User: The target is a Cro/Cl family transcriptional regulator from Enterobacterales: MKKFSLAEFVREHGQPKTAEIFGIKQSAISKALRLNRNITIIQQADGTYEGEEVRSFPHRSKSTEGHA

The starting antibody Fv, numbered sequentially along each chain, is: VH: QVQLQESGPGLVKPSETLSLTCAVSGYSISGDVLWGWIRQPPGKGLEWIGSIGDSGSTNYNPSLKSRVTISVDTSKNQFSLKLSSVTAADTAVYYCAGLIDDGSQFDNWGQGTLVTVSS VL: QSVLTQPPSVSAAPGQKVTISCSGSSSNIGDNEMSWYQQLPGTAPKRLIYDSNKRSSGIPDRFSGSKSGTSATLGITGLQTGDEADYYCGTFFLDDGDVFGGGTKLEIK

A model of the two together, with the target as the first chain:
């Protein structure tokens, strides 16, 4: 299994492709980079990618109102 | 409604440390929110100084990184800038800003405060 | 260091339209989400456009953003004298952080 930090992965693939791979907005990738979120991307044996994040427990949320 | 307000000395002597505070009202500083400092020398363009998340993670302009410290105080709902070893080149209007919505660029700005570096 | 280049000034008459360009020093600007800010004289910047083509809340639809290849464009139609301001593009570069263009002064004549 090959592992990348989010920054390493984006440096290789670019922000749009990274967002496409994980089915999220490109703005989420750039914000995660700016916040230095501890995200690791794992290349699976079948060539697909999965991400995992180490977060503080308990996690501090943005707001009690939520966002949609 | 969210408001950001800079405060700090308007005059700083060369070689000293510029110190500013941004008070955030109408929004909790904690969460997945990015807070930043941007400056603008008189008659010049905008220059990003650095940003901080609620966890204390920082990201700094490489050209300023050795002189910059940004910190957050969640109990006061404030974040701050220290820029050490200032020269006349650091004279600028200093803005604090926040990225609060789900976009990727700063959406809320303070009114700015002029800091003059002069002997 | 990444650089965003804008024309120093543009001008047009009231009621007309203008575009303001923003180009990168590298081929990757097309991959980045772009922002546009308006700075009226003596005021703080106000975000007009985020994520390349989305208007901030309260921004009229005569302001638009687009991106193609290595450049981004702010479009302003139905120009009003109150649009006279400095306009900045901005983006996030992985290794340089947030970078702003040099700014474009819009003159309404």
């Amino acid at each position: 299994m090959k592992k990348f930090s989010l920054a390493e992965f984006v440096r290789e693939h670019g922000q749009p492709k990274t967002a496409e791979i994980f089915g999220i907005k490109q703005s989420a990738i750039s914000k995660a980079l700016r916040l230095n979120r501890n995200i690791t991307i794992i290349q699976q044996a079948d060539g697909t990618y999965e991400g995992e994040e180490v977060r503080s427990f308990p996690h501090r949320s943005k707001s009690t109102e939520g966002h949609a | 409604q969210v408001q950001l307000q800079e405060s700090g000395p308007g005059l700083v002597k060369p070689s000293e440390t510029l110190s500013l505070t941004c008070a955030v009202s109408g929004y909790s500083i904690s969460g997945d929110v990015l807070w930043g400092w941007i400056r603008q020398p008189p008659g010049k363009g905008l220059e990003w100084i650095g940003s901080i998340g609620d966890s204390g993670s920082t990201n700094y302009n490489p050209s300023l990184k050795s002189r910059v410290t940004i910190s957050v105080d969640t109990s006061k709902n404030q974040f701050s800038l220290k820029l050490s070893s200032v020269t006349a080149a650091d004279t600028a209007v200093y803005y604090c800003a926040g990225l609060i919505d789900d976009g990727s660029q700063f959406d809320n700005w303070g009114q700015g405060t002029l800091v003059t570096v002069s002997s | 260091q990444s650089v965003l280049t804008q024309p120093p000034s543009v001008s047009a008459a009231p009621g007309q339209k203008v575009t303001i360009s923003c180009s990168g020093s590298s081929s990757n600007i097309g991959d980045n989400e772009m922002s546009w800010y308006q700075q009226l004289p003596g005021t703080a910047p106000k975000r007009l456009i985020y994520d390349s083509n989305k208007r901030s809340s309260g921004i009229p639809d005569r302001f638009s953003g687009s991106k193609s290849g290595t450049s981004a464009t702010l479009g302003i139609t139905g120009l009003q004298t109150g649009d006279e301001a400095d306009y900045y593009c901005g983006t996030f570069f992985l290794d340089d952080g947030d970078v702003f263009g040099g700014g474009t002064k819009l003159e309404i004549k």

Expert: All structures and binding outcomes here are computational estimates, not measurements.

User: The first step changes heavy-chain leucine 34 to glutamate, light-chain glutamate 33 to leucine and light-chain aspartate 98 to glutamate. Originally, Leu34 rests against target Arg34 and Leu35, Glu33 meets target Gln26, and Asp98 pairs with target Arg34. What happens?

Expert: The trio is expected to enhance affinity and becomes the template, the design to build on. Heavy-chain Glu34 keeps its packing and joins light-chain Glu98 in salt-bridging target Arg34, while light-chain Leu33 covers target Gln26 and Ser27. The pose shifts, costing a hydrogen bond to target Lys31. A second acid beside the positive arginine plausibly helps, though no mutation is isolated.

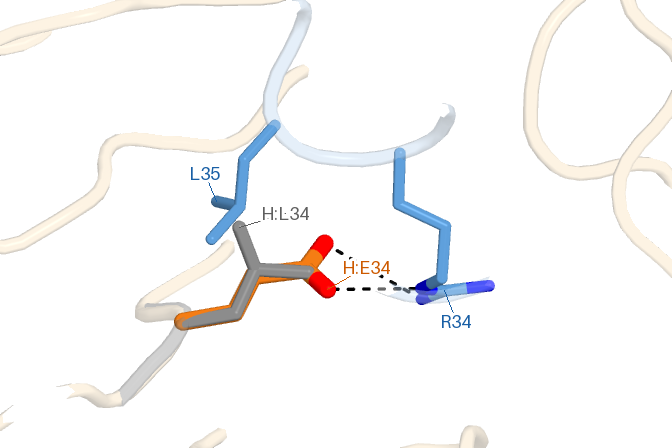
Heavy-chain leucine 34 (gray, overlaid on the new pose) to glutamate (orange), with target Arg34 and Leu35 (blue). Each close-up shows one of several predicted models, with close polar atoms joined by dashes; some don't hold up in repeat predictions, and the text doesn't count them.

User: What about heavy-chain serine 55 to glycine, glycine 56 to arginine and glycine 103 to leucine? Ser55 grazes target His59, Gly103 grazes target Lys31, and Gly56 has no steady partner.

Expert: This variant is less likely to bind, by the model, so the template stays. Heavy-chain Gly55 and Arg56 make only glancing contacts, and Leu103 no lasting ones. Neighbors of Leu103 lose contacts with target Lys31 and Ser27, suggesting that its bulk disturbs the loop.

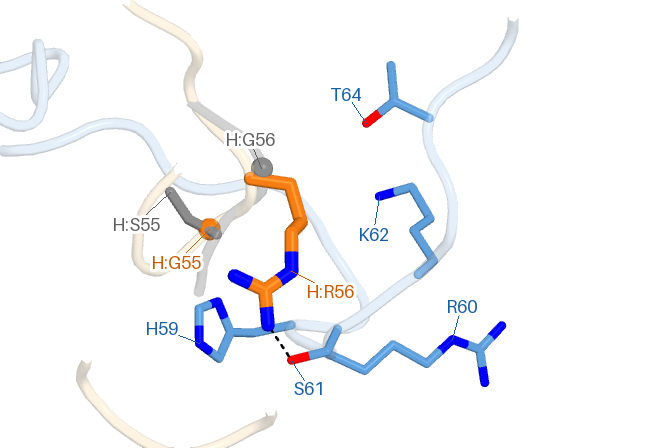
Heavy-chain glycine 56 to arginine and serine 55 to glycine, with target His59, Arg60 and Lys62.

User: And heavy-chain serine 30 to threonine, where the serine has no stable target contact?

Expert: Predicted affinity is about the same, and the template stands. Threonine finds no partner either.

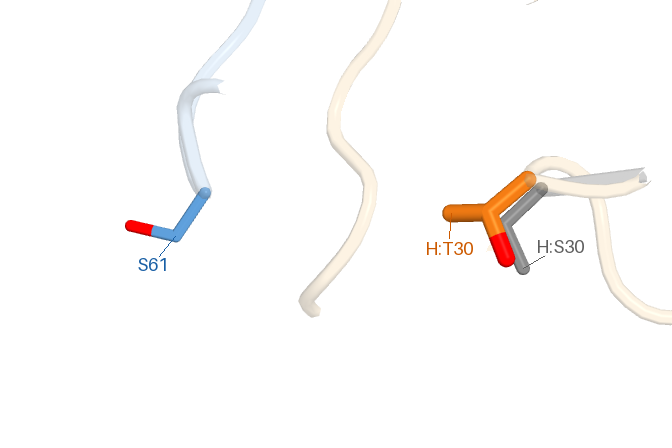
Heavy-chain serine 30 to threonine, with target Ser61.

User: At that same unengaged position, what does serine 30 to leucine do?

Expert: Expected binding is again similar, so serine stays. Leucine merely brushes target Ser61, apparently too lightly to matter.

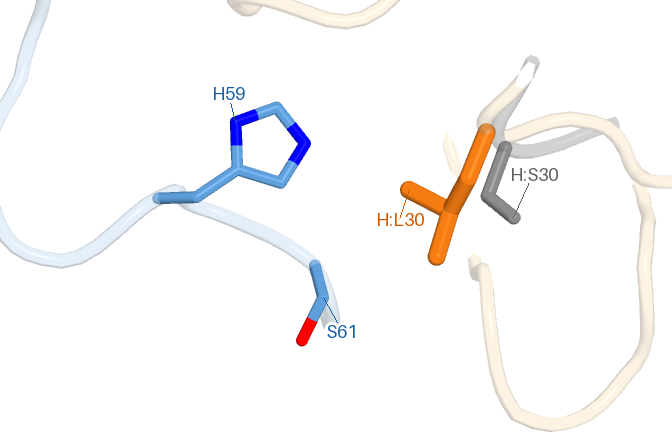
Heavy-chain serine 30 to leucine, with target His59 and Ser61.

User: Heavy-chain Ser55 skims target His59. How does serine 55 to glutamine fare?

Expert: It is about as likely to bind, by the model, and is not kept. The glutamine lies against target Arg55 and hydrogen-bonds to target Ser56, so extra contacts need not bring a gain.

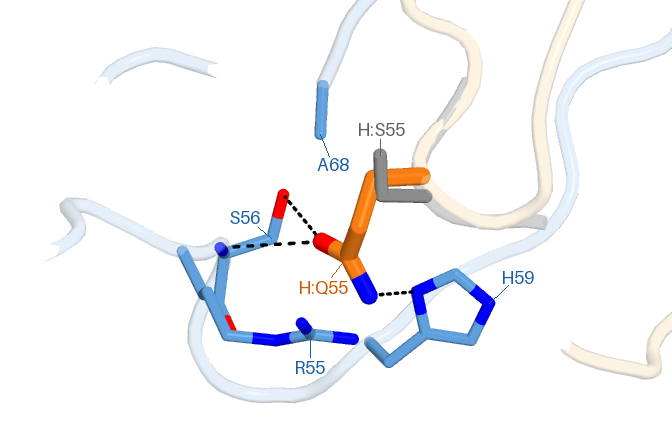
Heavy-chain serine 55 to glutamine, with target Arg55, Ser56 and His59.

User: Next come heavy-chain tyrosine 60 to arginine and light-chain leucine 33 to proline. The tyrosine has no steady contact; the leucine covers target Gln26 and Ser27.

Expert: This is expected to be a much weaker binder and is dropped. Heavy-chain Arg60 stays unengaged, light-chain Pro33 trades target Ser27 for Gln15, and heavy-chain Asp101 loses its backbone hydrogen bond to target Lys31. Proline's rigid ring may distort its loop, but either mutation could be responsible.

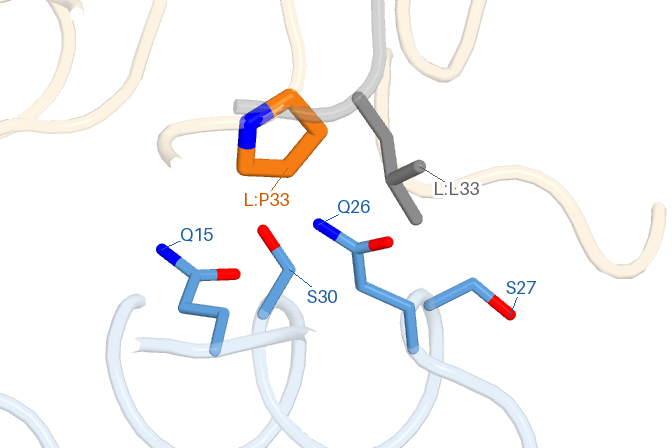
Light-chain leucine 33 to proline, with target Gln15, Gln26 and Ser27.

User: Suppose those positions change differently, heavy-chain tyrosine 60 to asparagine and light-chain leucine 33 to asparagine, alongside light-chain aspartate 31 to histidine? The aspartate touches target Pro16 and has a backbone hydrogen bond to target Gln26.

Expert: These mutations are expected to reduce affinity sharply, leaving the template in place. In a shifted pose, light-chain His31 moves to target His13, Gly14 and Gln15, while light-chain Asn33 retains only target Gln26. Heavy-chain Asn60 has no partner. The light-chain loop may have lost its fit, although both steps also remove heavy-chain Tyr60, which could matter structurally.

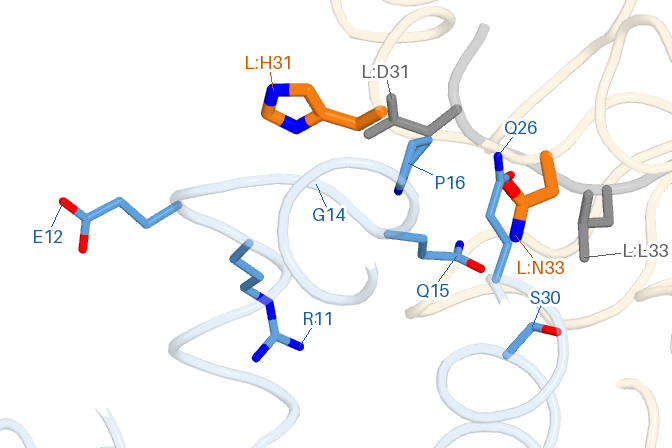
Light-chain aspartate 31 to histidine and leucine 33 to asparagine, with target Gly14, Gln15, Pro16 and Gln26.

User: What of heavy-chain serine 104 to glutamate with light-chain leucine 94 to glycine? The serine contacts target Ser27 and makes a backbone hydrogen bond to target Arg34; the leucine nestles among target Ala7, Val10, Arg11 and Leu33.

Expert: By the model, this variant is far less likely to bind, and it is discarded. No reliable pose emerges to show new contacts. Glycine removes a hydrophobic anchor and glutamate may crowd a tight site; either could suffice.

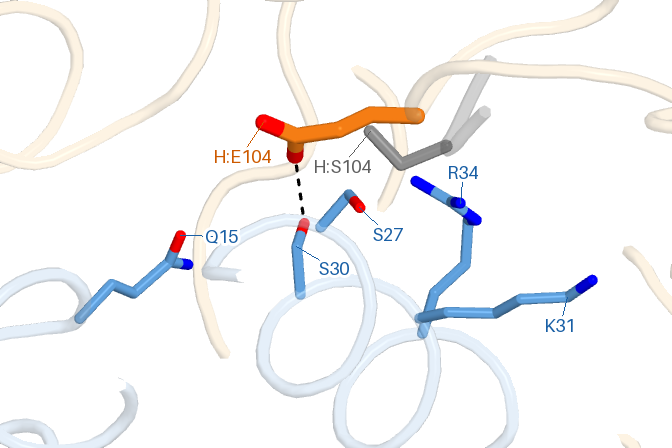
Heavy-chain serine 104 to glutamate, with target Ser27, Lys31 and Arg34.

User: Consider heavy-chain glycine 56 to serine and phenylalanine 106 to aspartate, plus light-chain glutamate 98 to proline. The glycine is unengaged, the phenylalanine grazes target Arg34, and the glutamate salt-bridges it.

Expert: A much weaker binder is expected, so the template holds. The model cannot place this variant confidently. Proline cannot form the salt bridge, and replacing an aromatic ring with a charge may unsettle the heavy-chain loop.

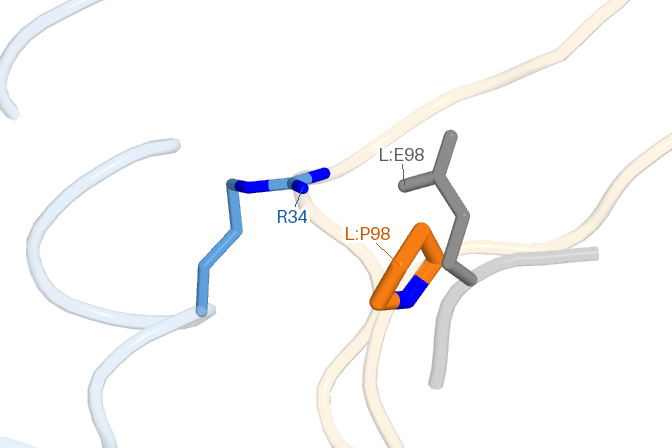
Light-chain glutamate 98 to proline, overlaid on the template's pose, with target Arg34.

User: And heavy-chain glutamine 105 to serine? The glutamine makes no consistent target contact.

Expert: This design is more likely to bind, by the model, and becomes the template. The serine is also unengaged, but heavy-chain Asn59 gains a hydrogen bond to target Asn36 while heavy-chain Leu99 leaves target Lys31. The benefit seems indirect, perhaps through loop shape.

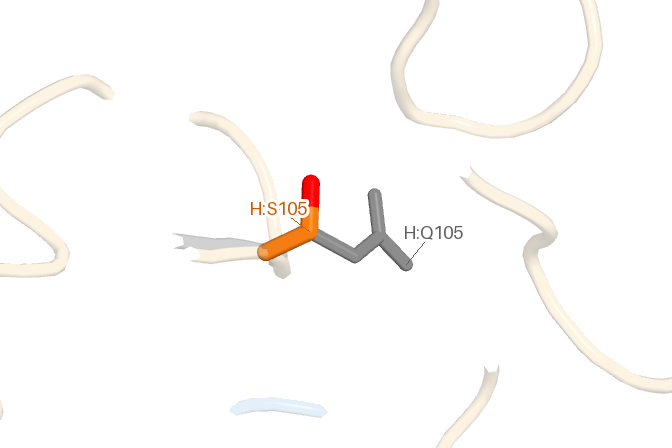
Heavy-chain glutamine 105 to serine, with no target residue close enough to draw.

User: Heavy-chain Asp54 lightly touches target His59 and Arg60. What follows from aspartate 54 to serine?

Expert: Expected affinity hardly moves, and the template is unchanged. Serine grazes only target His59, suggesting that the charge contributes little.

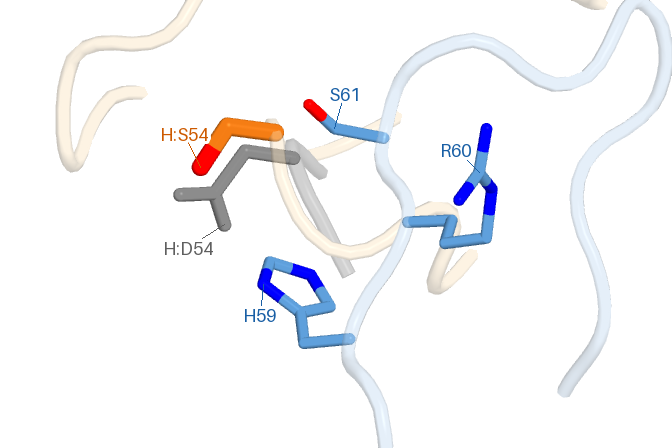
Heavy-chain aspartate 54 to serine, with target His59, Arg60 and Ser61.

User: How about heavy-chain serine 57 to asparagine with light-chain phenylalanine 93 to threonine? The serine hydrogen-bonds to target Leu35's backbone; the phenylalanine lacks a steady partner.

Expert: The result is expected to be a stronger binder, and both mutations enter the template. Heavy-chain Asn57 bonds to target Asn36's backbone instead, and light-chain Thr93 stays unengaged. As the pose shifts, light-chain Leu94 picks up target Val10 and heavy-chain Asp102 loses its salt bridge to target Lys25. The longer amide may suit this target loop, but the credit cannot be divided.

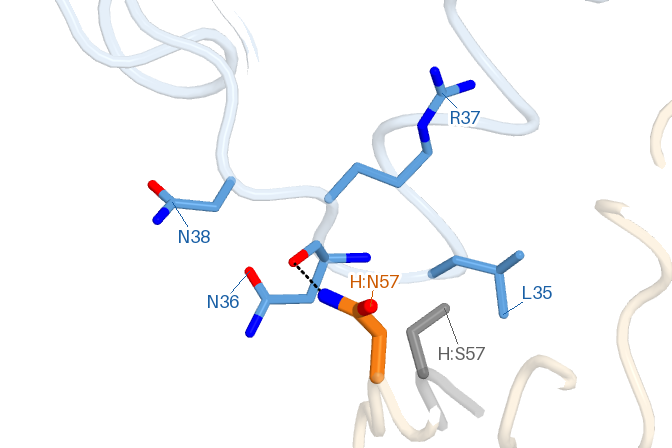
Heavy-chain serine 57 to asparagine, with target Leu35, Asn36 and Arg37.

User: Now take heavy-chain glycine 53 to valine and light-chain phenylalanine 92 to aspartate. The glycine skims target Leu35; the phenylalanine lies against target Leu33 and Arg34.

Expert: The pair is expected to reduce affinity greatly and is set aside. The valine meets target Leu35, and the aspartate salt-bridges target Arg34 but abandons target Leu33, in an altered pose. Another charge pair may not repay lost aromatic packing, or the valine may push the binder out of position.

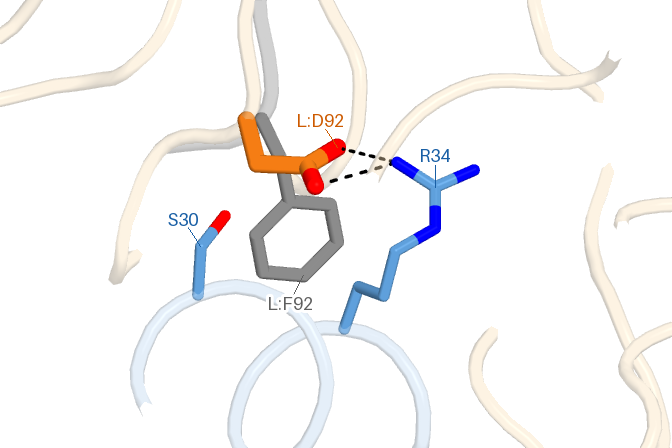
Light-chain phenylalanine 92 to aspartate, overlaid in the new pose, with target Ser30 and Arg34.

User: What about light-chain asparagine 32 to aspartate and glutamate 98 to aspartate? The asparagine hydrogen-bonds to target Gln15, and the glutamate pairs with target Arg34.

Expert: Binding is far less likely, by the model, so neither is kept. Both interactions survive, though the pose moves and heavy-chain Asn59 loses its packing against target Asn36. The contacts do not readily explain so large a drop.

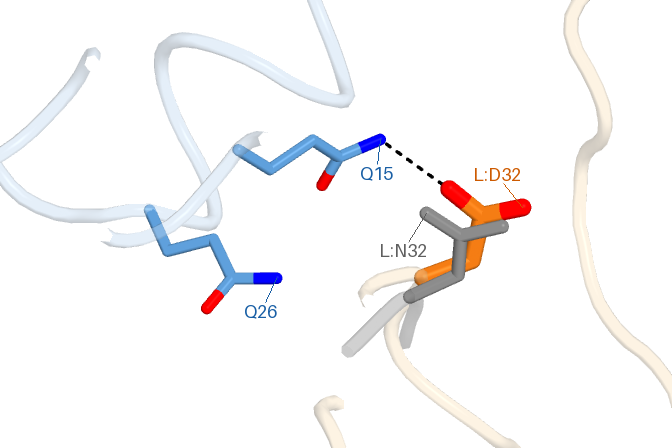
Light-chain asparagine 32 to aspartate, with target Gln15 and Gln26.

User: And heavy-chain serine 28 to asparagine with light-chain glutamate 98 to serine? Ser28 has no regular contact, while Glu98 holds that salt bridge.

Expert: This is expected to be a weaker binder, and the template remains. Heavy-chain Asn28 is unengaged, and light-chain Ser98 scarcely reaches target Arg34. The pose shifts, with target Lys31 exchanging heavy-chain Asp101 and Gly103 for heavy-chain Asp32. Losing the bridge to the arginine probably contributes.

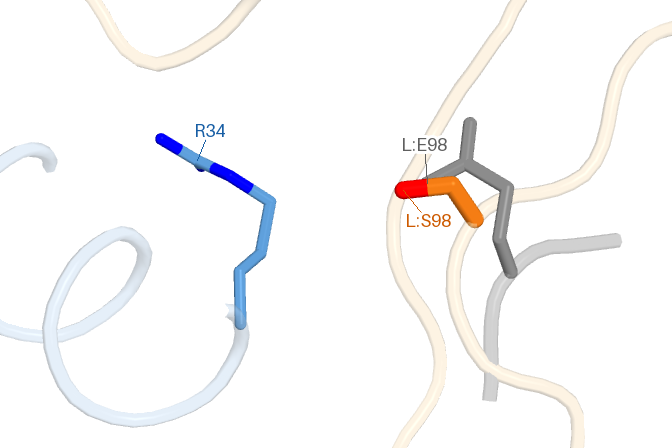
Light-chain glutamate 98 to serine, with target Arg34.

User: What happens with heavy-chain glycine 53 to tyrosine, plus light-chain aspartate 31 to asparagine and leucine 94 to lysine? On the target, the glycine grazes Leu35, the aspartate contacts Pro16 and Gln26, and the leucine sits among Ala7, Val10, Arg11 and Leu33.

Expert: They are expected to reduce affinity substantially and are not adopted. The tyrosine settles on target Arg34 and Leu35, where heavy-chain Glu34 loses its packing. The asparagine moves to target Arg11, Gly14 and Gln15, and the lysine hydrogen-bonds to target Leu33 and Asn36. Added bulk and a lost hydrophobic anchor may both drive the shift in pose.

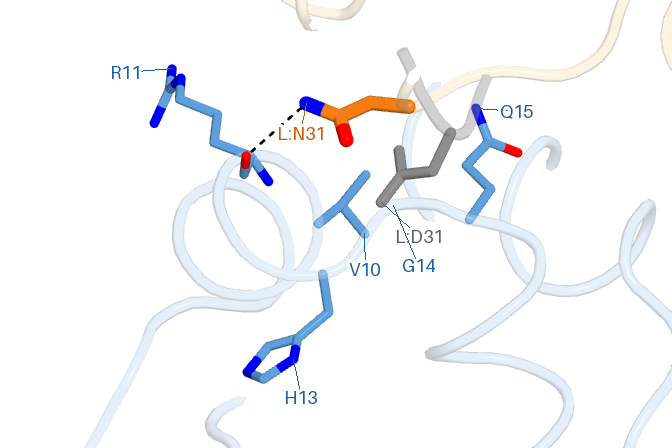
Light-chain aspartate 31 to asparagine, overlaid in the new pose, with target Arg11, Gly14 and Gln15.

User: Which design is best overall?

Expert: The template from step twelve, expected to be a much stronger binder than the start: VH: QVQLQESGPGLVKPSETLSLTCAVSGYSISGDVEWGWIRQPPGKGLEWIGSIGDSGNTNYNPSLKSRVTISVDTSKNQFSLKLSSVTAADTAVYYCAGLIDDGSSFDNWGQGTLVTVSS VL: QSVLTQPPSVSAAPGQKVTISCSGSSSNIGDNLMSWYQQLPGTAPKRLIYDSNKRSSGIPDRFSGSKSGTSATLGITGLQTGDEADYYCGTFTLDDGEVFGGGTKLEIK

It carries heavy-chain Glu34, Asn57 and Ser105, and light-chain Leu33, Thr93 and Glu98.

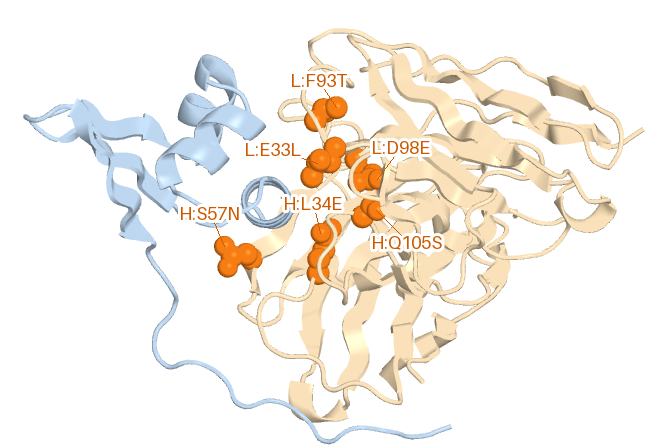
The final complex, with the target pale blue, the binder pale orange and mutated side chains as orange spheres.

User: What does this target want from a binder?

Expert: The predictions favor surrounding target Arg34 with two long acids, heavy-chain Glu34 and light-chain Glu98, and nonpolar packing from heavy-chain Leu99 and light-chain Phe92. They favor hydrophobic light-chain Leu94 against target Ala7, Val10 and Leu33, with acidic light-chain Asp95 beside target Arg11. Light-chain Asp31, Asn32 and Leu33 fit around target Gln15, Pro16 and Gln26. Heavy-chain amides Asn57 and Asn59 suit target Asn36, while small heavy-chain Gly103 and Ser104 make backbone hydrogen bonds to target Lys31 and Arg34.

They disfavor bulk at heavy-chain 53, 103 and 104, losing hydrophobic side chains at light-chain 92 and 94, and replacing light-chain 31 to 33 or Glu98. Those cautions come from combined mutations, so each position's share remains uncertain.